# Substitutions in a minibinder against a bacterial AB hydrolase-1 domain-containing protein

The binder covered a largely hydrophobic surface of its target, a bacterial AB hydrolase-1 domain-containing protein. This surface comprised a valine-rich strand, the helix that follows it and the loop beyond that helix.

Target sequence: MSRLRRDGVALFYEEAGVGEPPMLLVHGLGCCHTHLTPQLEHFSDDHRVVAVDLRGHGQSDAPHQEYTIEGFADDLAWVCAQLGLENPVVVGHSLGGEICLALAASYPDLPAPSWPWTPRSCRRERGPR

Starting binder, 63 residues: MSDVDNAVELFRRNTGLEGLIEEIREERLSKTSSIVSIRARGYVFIFFVRDGVPPDVIVRAAQ

Predicted structure:
Amino acid sequence: MSRLRRDGVALFYEEAGVGEPPMLLVHGLGCCHTHLTPQLEHFSDDHRVVAVDLRGHGQSDAPHQEYTIEGFADDLAWVCAQLGLENPVVVGHSLGGEICLALAASYPDLPAPSWPWTPRSCRRERGPR
Amino acid sequence: MSDVDNAVELFRRNTGLEGLIEEIREERLSKTSSIVSIRARGYVFIFFVRDGVPPDVIVRAAQ
């Protein structure tokens, strides 16, 4: 449980687990990181997982400003850099999904380039490296 | 509008990478939900499409 401060704005995150690739969980409009607690708990068995409260949401600061998908993506890229999340698998719910798309498009060096993903139906094995 | 069309529009709107799409797959999960996967630029963009709600998205490397 921690905060990072970007230009006077505190961004809250929760972190659990160890292992590669790291994972970044992004909630939707009107929600916060606890909306993704089941995903955090599930993936943290084998991965370092970070769930962020977006600017203006949850336990993050909510300055009076314009909020844009690109602005959220910039915040998340900055958070990844501060926490050393290199090449994460990014997971987004609803608006968080749009933010993940924008993040990957604007910061192509962040998504994990080689992680083998296995479907939930194969949960007894999380895939080879 | 099909589930594939919805995923591709969301992808196009937020990435601008529609000209680099290499492959699209769809797996029907139920009457109202499907998984649409788009492969582009070395990544797989996985869309969980459900009627009446915006899709959830996973982005991961294709290799």

The binder's fourth strand paired with the target strand, with backbone hydrogen bonds from V57 to target G92 and from V59 to target V90. Binder L10, N14 and T15 in the first helix, F45 and F47 in the third strand, and V57 gathered around target L101, while binder R13 and N14 made polar contacts with target E98. All structures and outcomes described here were computed, and none was checked by experiment.

Each design was made from, and compared with, the best sequence up to that point, called the parent sequence.

## 1. F47W

With F47W, in the binder's third strand, computed binding went down sharply. Tryptophan lay against target L101 as phenylalanine had, but binder L10 lost its contact with that leucine. Along the fourth strand, D56 gave up its hydrogen bond to the backbone of target S94, while binder P55 gained one and P54 met target H93. The larger ring may have crowded its neighbours and shifted the interface.

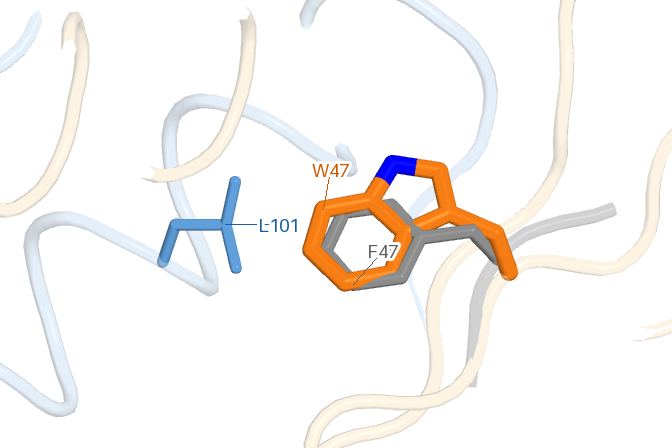
F47W beside target L101, with the old side chain in gray, the new one in orange and the target in blue. Throughout, dashed lines are the polar contacts of just the one model drawn; only those that persist from model to model count as bonds in the text.

## 2. R60M

R60M, in the fourth strand, came out behind in the prediction. Both arginine and methionine rested on target V89, so the local packing did not explain the decline. Elsewhere, binder R41 lost its hydrogen bond to the backbone of target A104, which may have contributed.

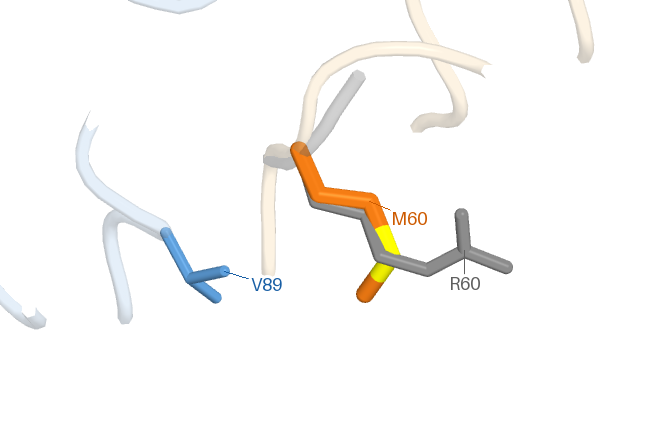
R60M and target V89, with the old binder laid onto the new pose.

## 3. T15E

The first-helix substitution T15E was predicted to impair binding severely. Threonine had sat against target L101 and A105, whereas the variant could not be placed reliably on the target. A longer, charged side chain probably suited this nonpolar patch poorly, since burying a carboxylate without a partner is costly.

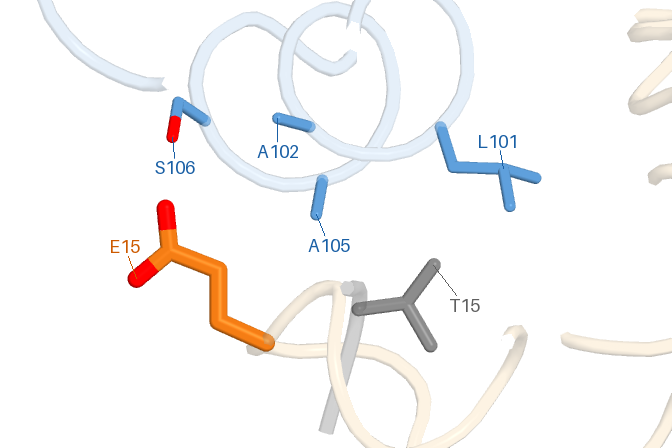
T15E laid onto the parent's pose, with target L101, A102, A105 and S106.

## 4. Y43K

Y43K, in the third strand, was predicted to improve binding and became part of the parent sequence. Tyrosine had touched target P111 and hydrogen-bonded to the backbone of P108. Lysine kept both interactions, and added packing against target A104 and a hydrogen bond to the backbone of P111. Its flexible chain seems to have suited the end of the target helix, lying along nonpolar surface while its amino group reached carbonyls in the loop.

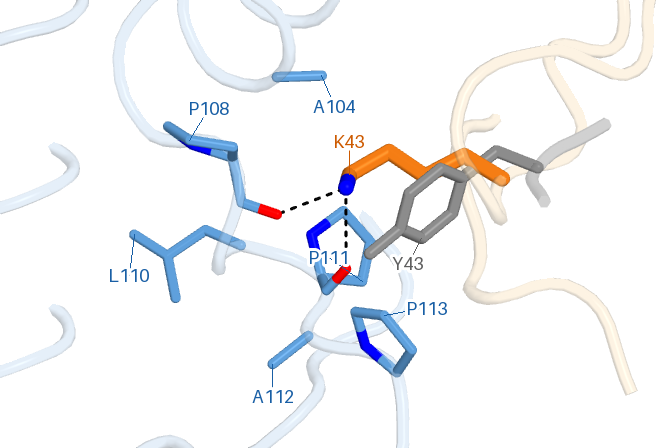
Y43K among target A104, P108, L110, P111, A112 and P113.

## 5. F47L

The design carrying F47L came out far behind its parent in the prediction. Phenylalanine had reached from the third strand to target L101, but leucine made no consistent contact with the target. Hydrophobicity alone was apparently insufficient without the reach and shape of the ring.

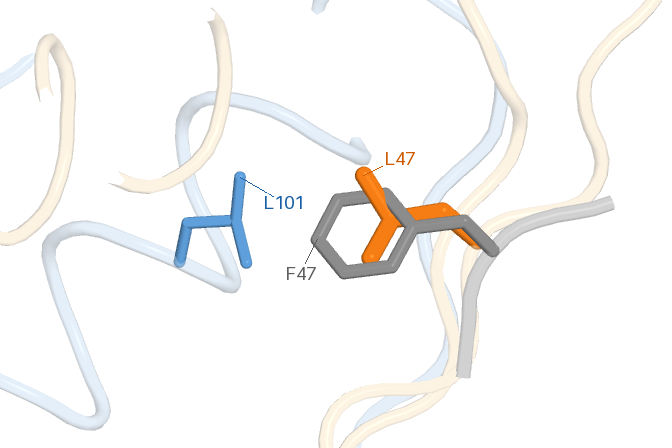
F47L shown with target L101.

## 6. N14D and R60A

Combining N14D in the first helix with R60A in the fourth strand sent computed binding steeply down, and no dependable bound arrangement emerged. Binder N14 had hydrogen-bonded to target E98 and packed against both E98 and L101, while R60 had covered target V89. Aspartate would replace a hydrogen-bond donor with a negative charge beside the glutamate, and alanine would offer less packing surface. Either substitution, or both, could have been responsible.

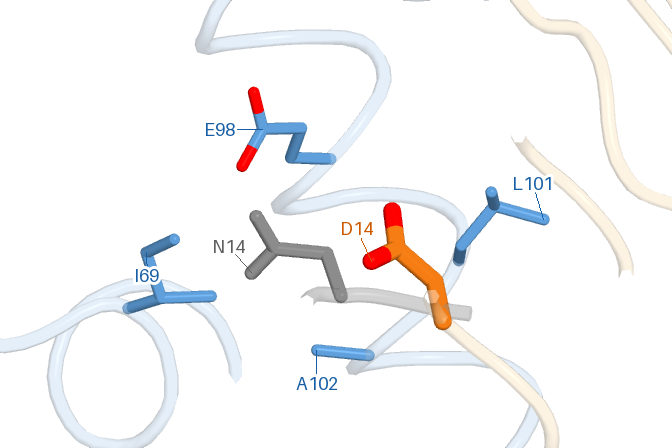
N14D with target I69, E98, L101 and A102.

## 7. L10Y and F47M

Together, L10Y in the first helix and F47M in the third strand were predicted to impair binding greatly. Tyrosine retained the leucine's contacts with target E98 and L101, but methionine did not maintain the phenylalanine's contact with L101. Target E98 also lost its salt bridge to binder R13 and its hydrogen bond to N14. The bulky tyrosine may have disturbed these helix neighbours, although its effect could not be separated from that of F47M.

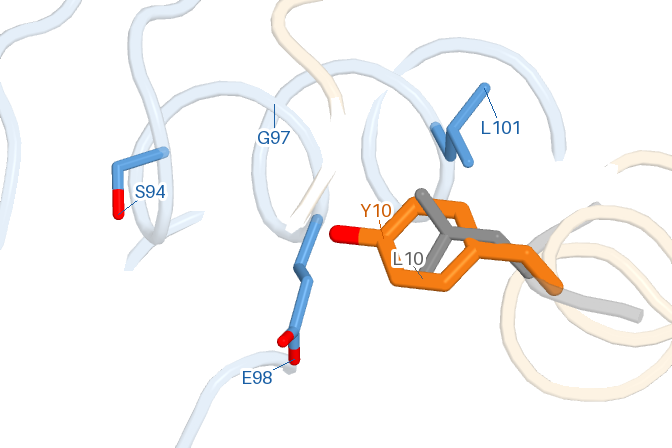
L10Y near target S94, G97, E98 and L101.

## 8. L17I

Computed binding fell a long way with L17I, in the loop after the binder's first helix. Leucine had only grazed target A105, and isoleucine found no lasting contact. The salt bridge from binder R13 to target E98 disappeared, as did a hydrogen bond that R41 made to the backbone of target A105 in this parent. So large an effect at so marginal a contact suggests that branching next to the backbone altered the seating of the loop and helix.

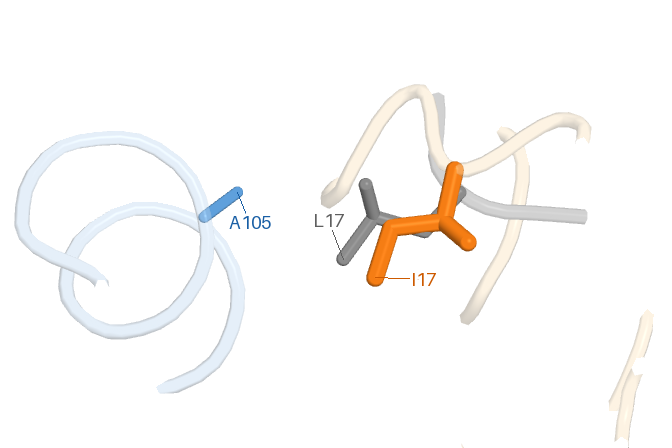
L17I alongside target A105.

## 9. N14L

N14L came out far behind in the prediction. The first-helix asparagine had touched target L101 and hydrogen-bonded to E98, and with leucine in its place the binder's position became uncertain. Leucine cannot form that bond, and its shape may also have fitted poorly between the two helices. Without a reliable structure, the cause remained open.

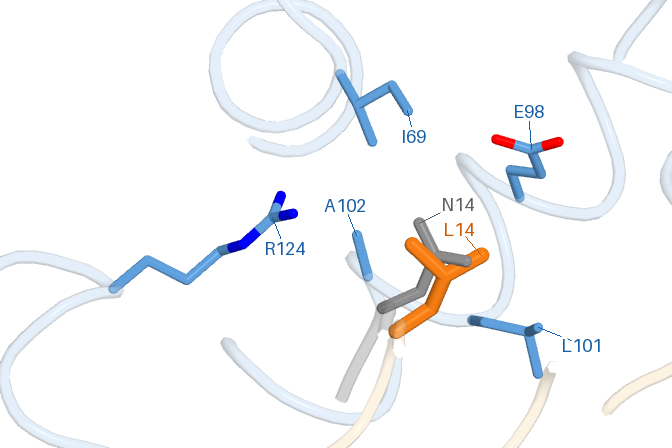
N14L with target I69, E98, L101, A102 and R124.

## 10. D56L and I58T

The fourth-strand pair D56L and I58T left computed binding about level, and the parent sequence was retained. Aspartate had hydrogen-bonded to target H93 and the backbone of S94. Leucine gave up those bonds but packed against target V91 as well as H93, and binder P55 gained a backbone hydrogen bond with S94. Threonine at position 58 stayed on target V91, like the isoleucine before it. Gains and losses may have cancelled, or each substitution may have mattered little.

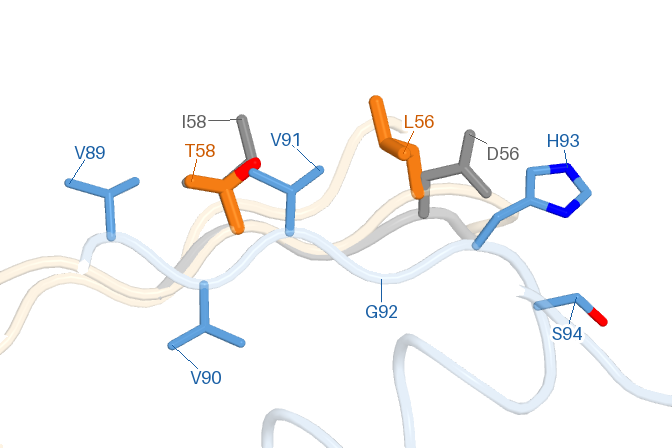
D56L and I58T along target V89, V90, V91, G92, H93 and S94.

## 11. F47W

F47W, now made in the parent containing K43, was again predicted to impair binding heavily. Where phenylalanine had packed against target L101, tryptophan this time yielded no trustworthy model of the complex. Taken with the leucine result, this suggested a space closely matched to phenylalanine, with little tolerance for a larger or smaller residue.

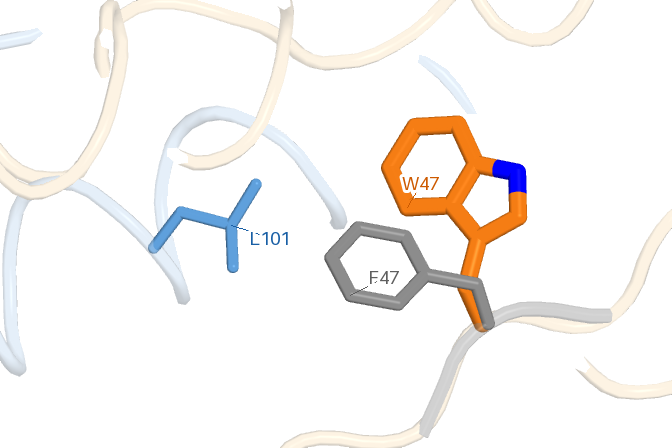
F47W laid onto the parent's pose, with target L101.

## 12. F45V and V57L

Computed binding dropped markedly when F45V in the third strand was paired with V57L in the fourth. In the parent, F45 had contacted target L101 and A104, while V57 touched target G97 and L101 and paired with the backbone of G92. The variant had no well-defined placement. Valine at position 45 may have left a cavity, and leucine at 57 may have crowded the strand pairing, but neither was tested alone.

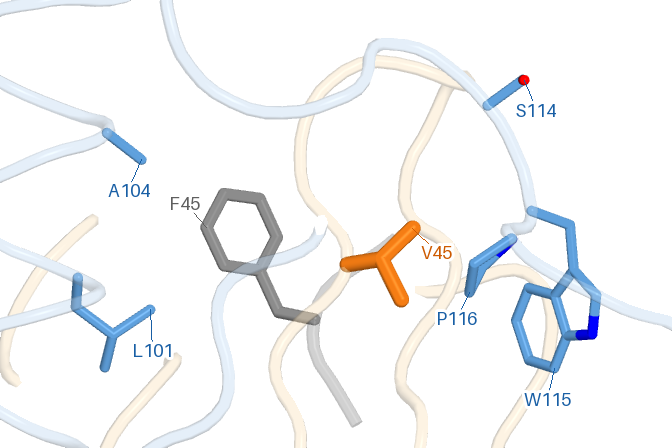
F45V with target L101, A104, S114, W115 and P116.

## 13. D56M

D56M came out ahead in the prediction and was carried forward with Y43K. In place of the aspartate's hydrogen bonds to target H93 and S94, methionine lay across target V91 and H93. Binder P55 gained a backbone hydrogen bond with target S94, while R41 lost its bond to the backbone of target A105.

A flexible nonpolar side chain probably suited this face of the target strand. Leucine had made similar contacts in design 10 without a net gain, so either methionine fitted better or I58T had offset a benefit there.

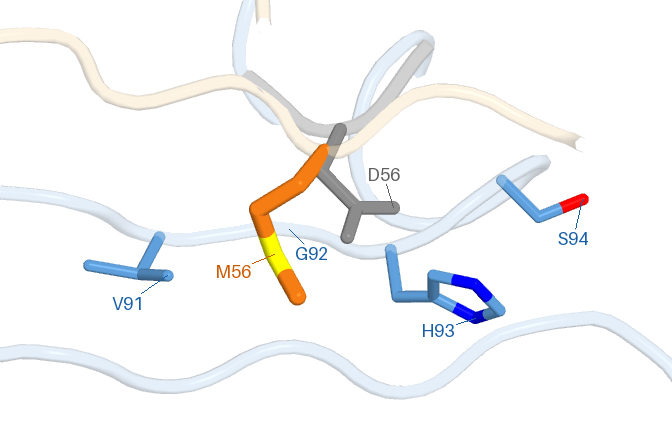
D56M beside target V91, G92, H93 and S94.

## 14. F45L

The prediction put F45L far behind the parent sequence. Leucine still reached target L101 from the third strand, but no longer touched A104. The phenylalanine ring had spanned these neighbouring turns of the target helix, and the smaller side chain presumably left part of that surface uncovered.

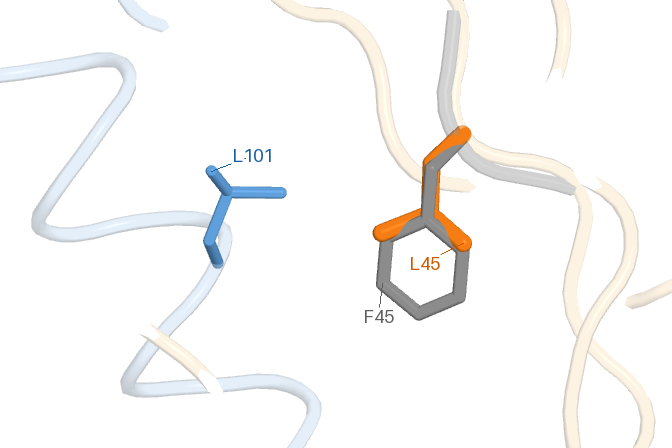
F45L and target L101, with the old binder laid onto the new pose.

## 15. N14I and P55F

With N14I in the first helix and P55F in the fourth strand, computed binding went up, and both entered the parent sequence. Isoleucine lost the hydrogen bond to target E98, but kept the packing against E98 and L101 and extended it to A102. Phenylalanine preserved the proline's backbone hydrogen bond with target S94, although binder P54 no longer touched that serine.

The hydrogen bond from position 14 was thus dispensable in this design. Isoleucine may have fitted where leucine in design 9 did not, but P55F and the inherited D56M also differed, so the gain could not be assigned to N14I alone.

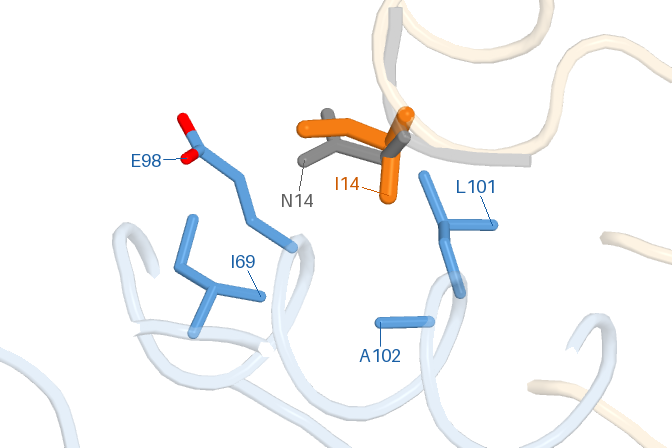
N14I with target I69, E98, L101 and A102.

## 16. V59R

V59R, in the fourth strand, was predicted to impair binding drastically. In the parent, valine had paired with the backbone of target V90 and packed against C100. The variant bound in a different pose, with arginine only brushing target P111, A112 and W115. The valine's nonpolar site probably could not accommodate a long, charged side chain.

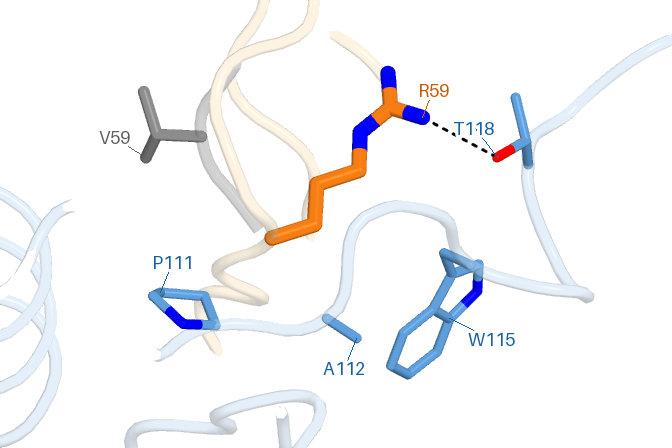
V59R with target P111, A112, W115 and T118, the old binder laid onto the new pose.

## The final design and what the target favored

The best design was design 15, which carried N14I, Y43K, P55F and D56M. It came out far ahead of the starting binder in the prediction, and its interface was modelled with confidence.

Final binder: MSDVDNAVELFRRITGLEGLIEEIREERLSKTSSIVSIRARGKVFIFFVRDGVPFMVIVRAAQ

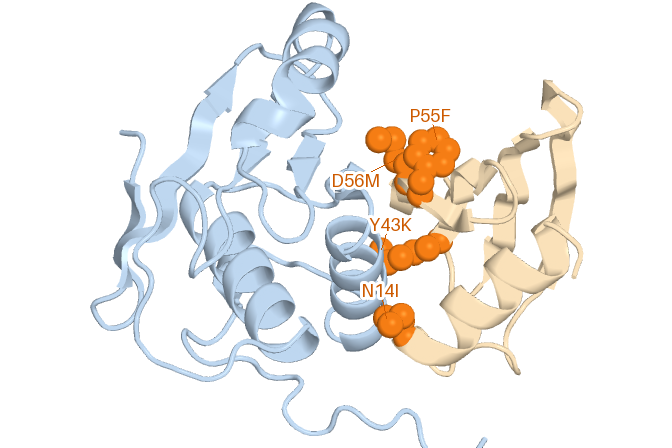
The whole final complex, with the target in pale blue, the binder in pale orange and the side chains that differ from the start as orange spheres.

The predictions favored a closely fitted, mostly hydrophobic enclosure around target L101, built from binder L10, I14, T15, F45, F47 and V57, with L17 alongside on target A105. Phenylalanine was preferred at both 45 and 47. They also favored backbone pairing from binder positions 55, 57 and 59 to target S94, G92 and V90, with a compact valine at 59 and methionine at 56 over target V91. Charged residues belonged at the margins: binder R13 opposite target E98, K43 at the backbone of target P108, and R60 over target V89.

The changes to avoid, by these predictions, were glutamate at 15, arginine at 59 and any resizing of the phenylalanines at 45 and 47. Leucine and isoleucine should not be assumed interchangeable, since leucine was favored at 17, whereas at 14 only isoleucine, accompanied by F55 and M56, replaced asparagine in a design with better computed binding.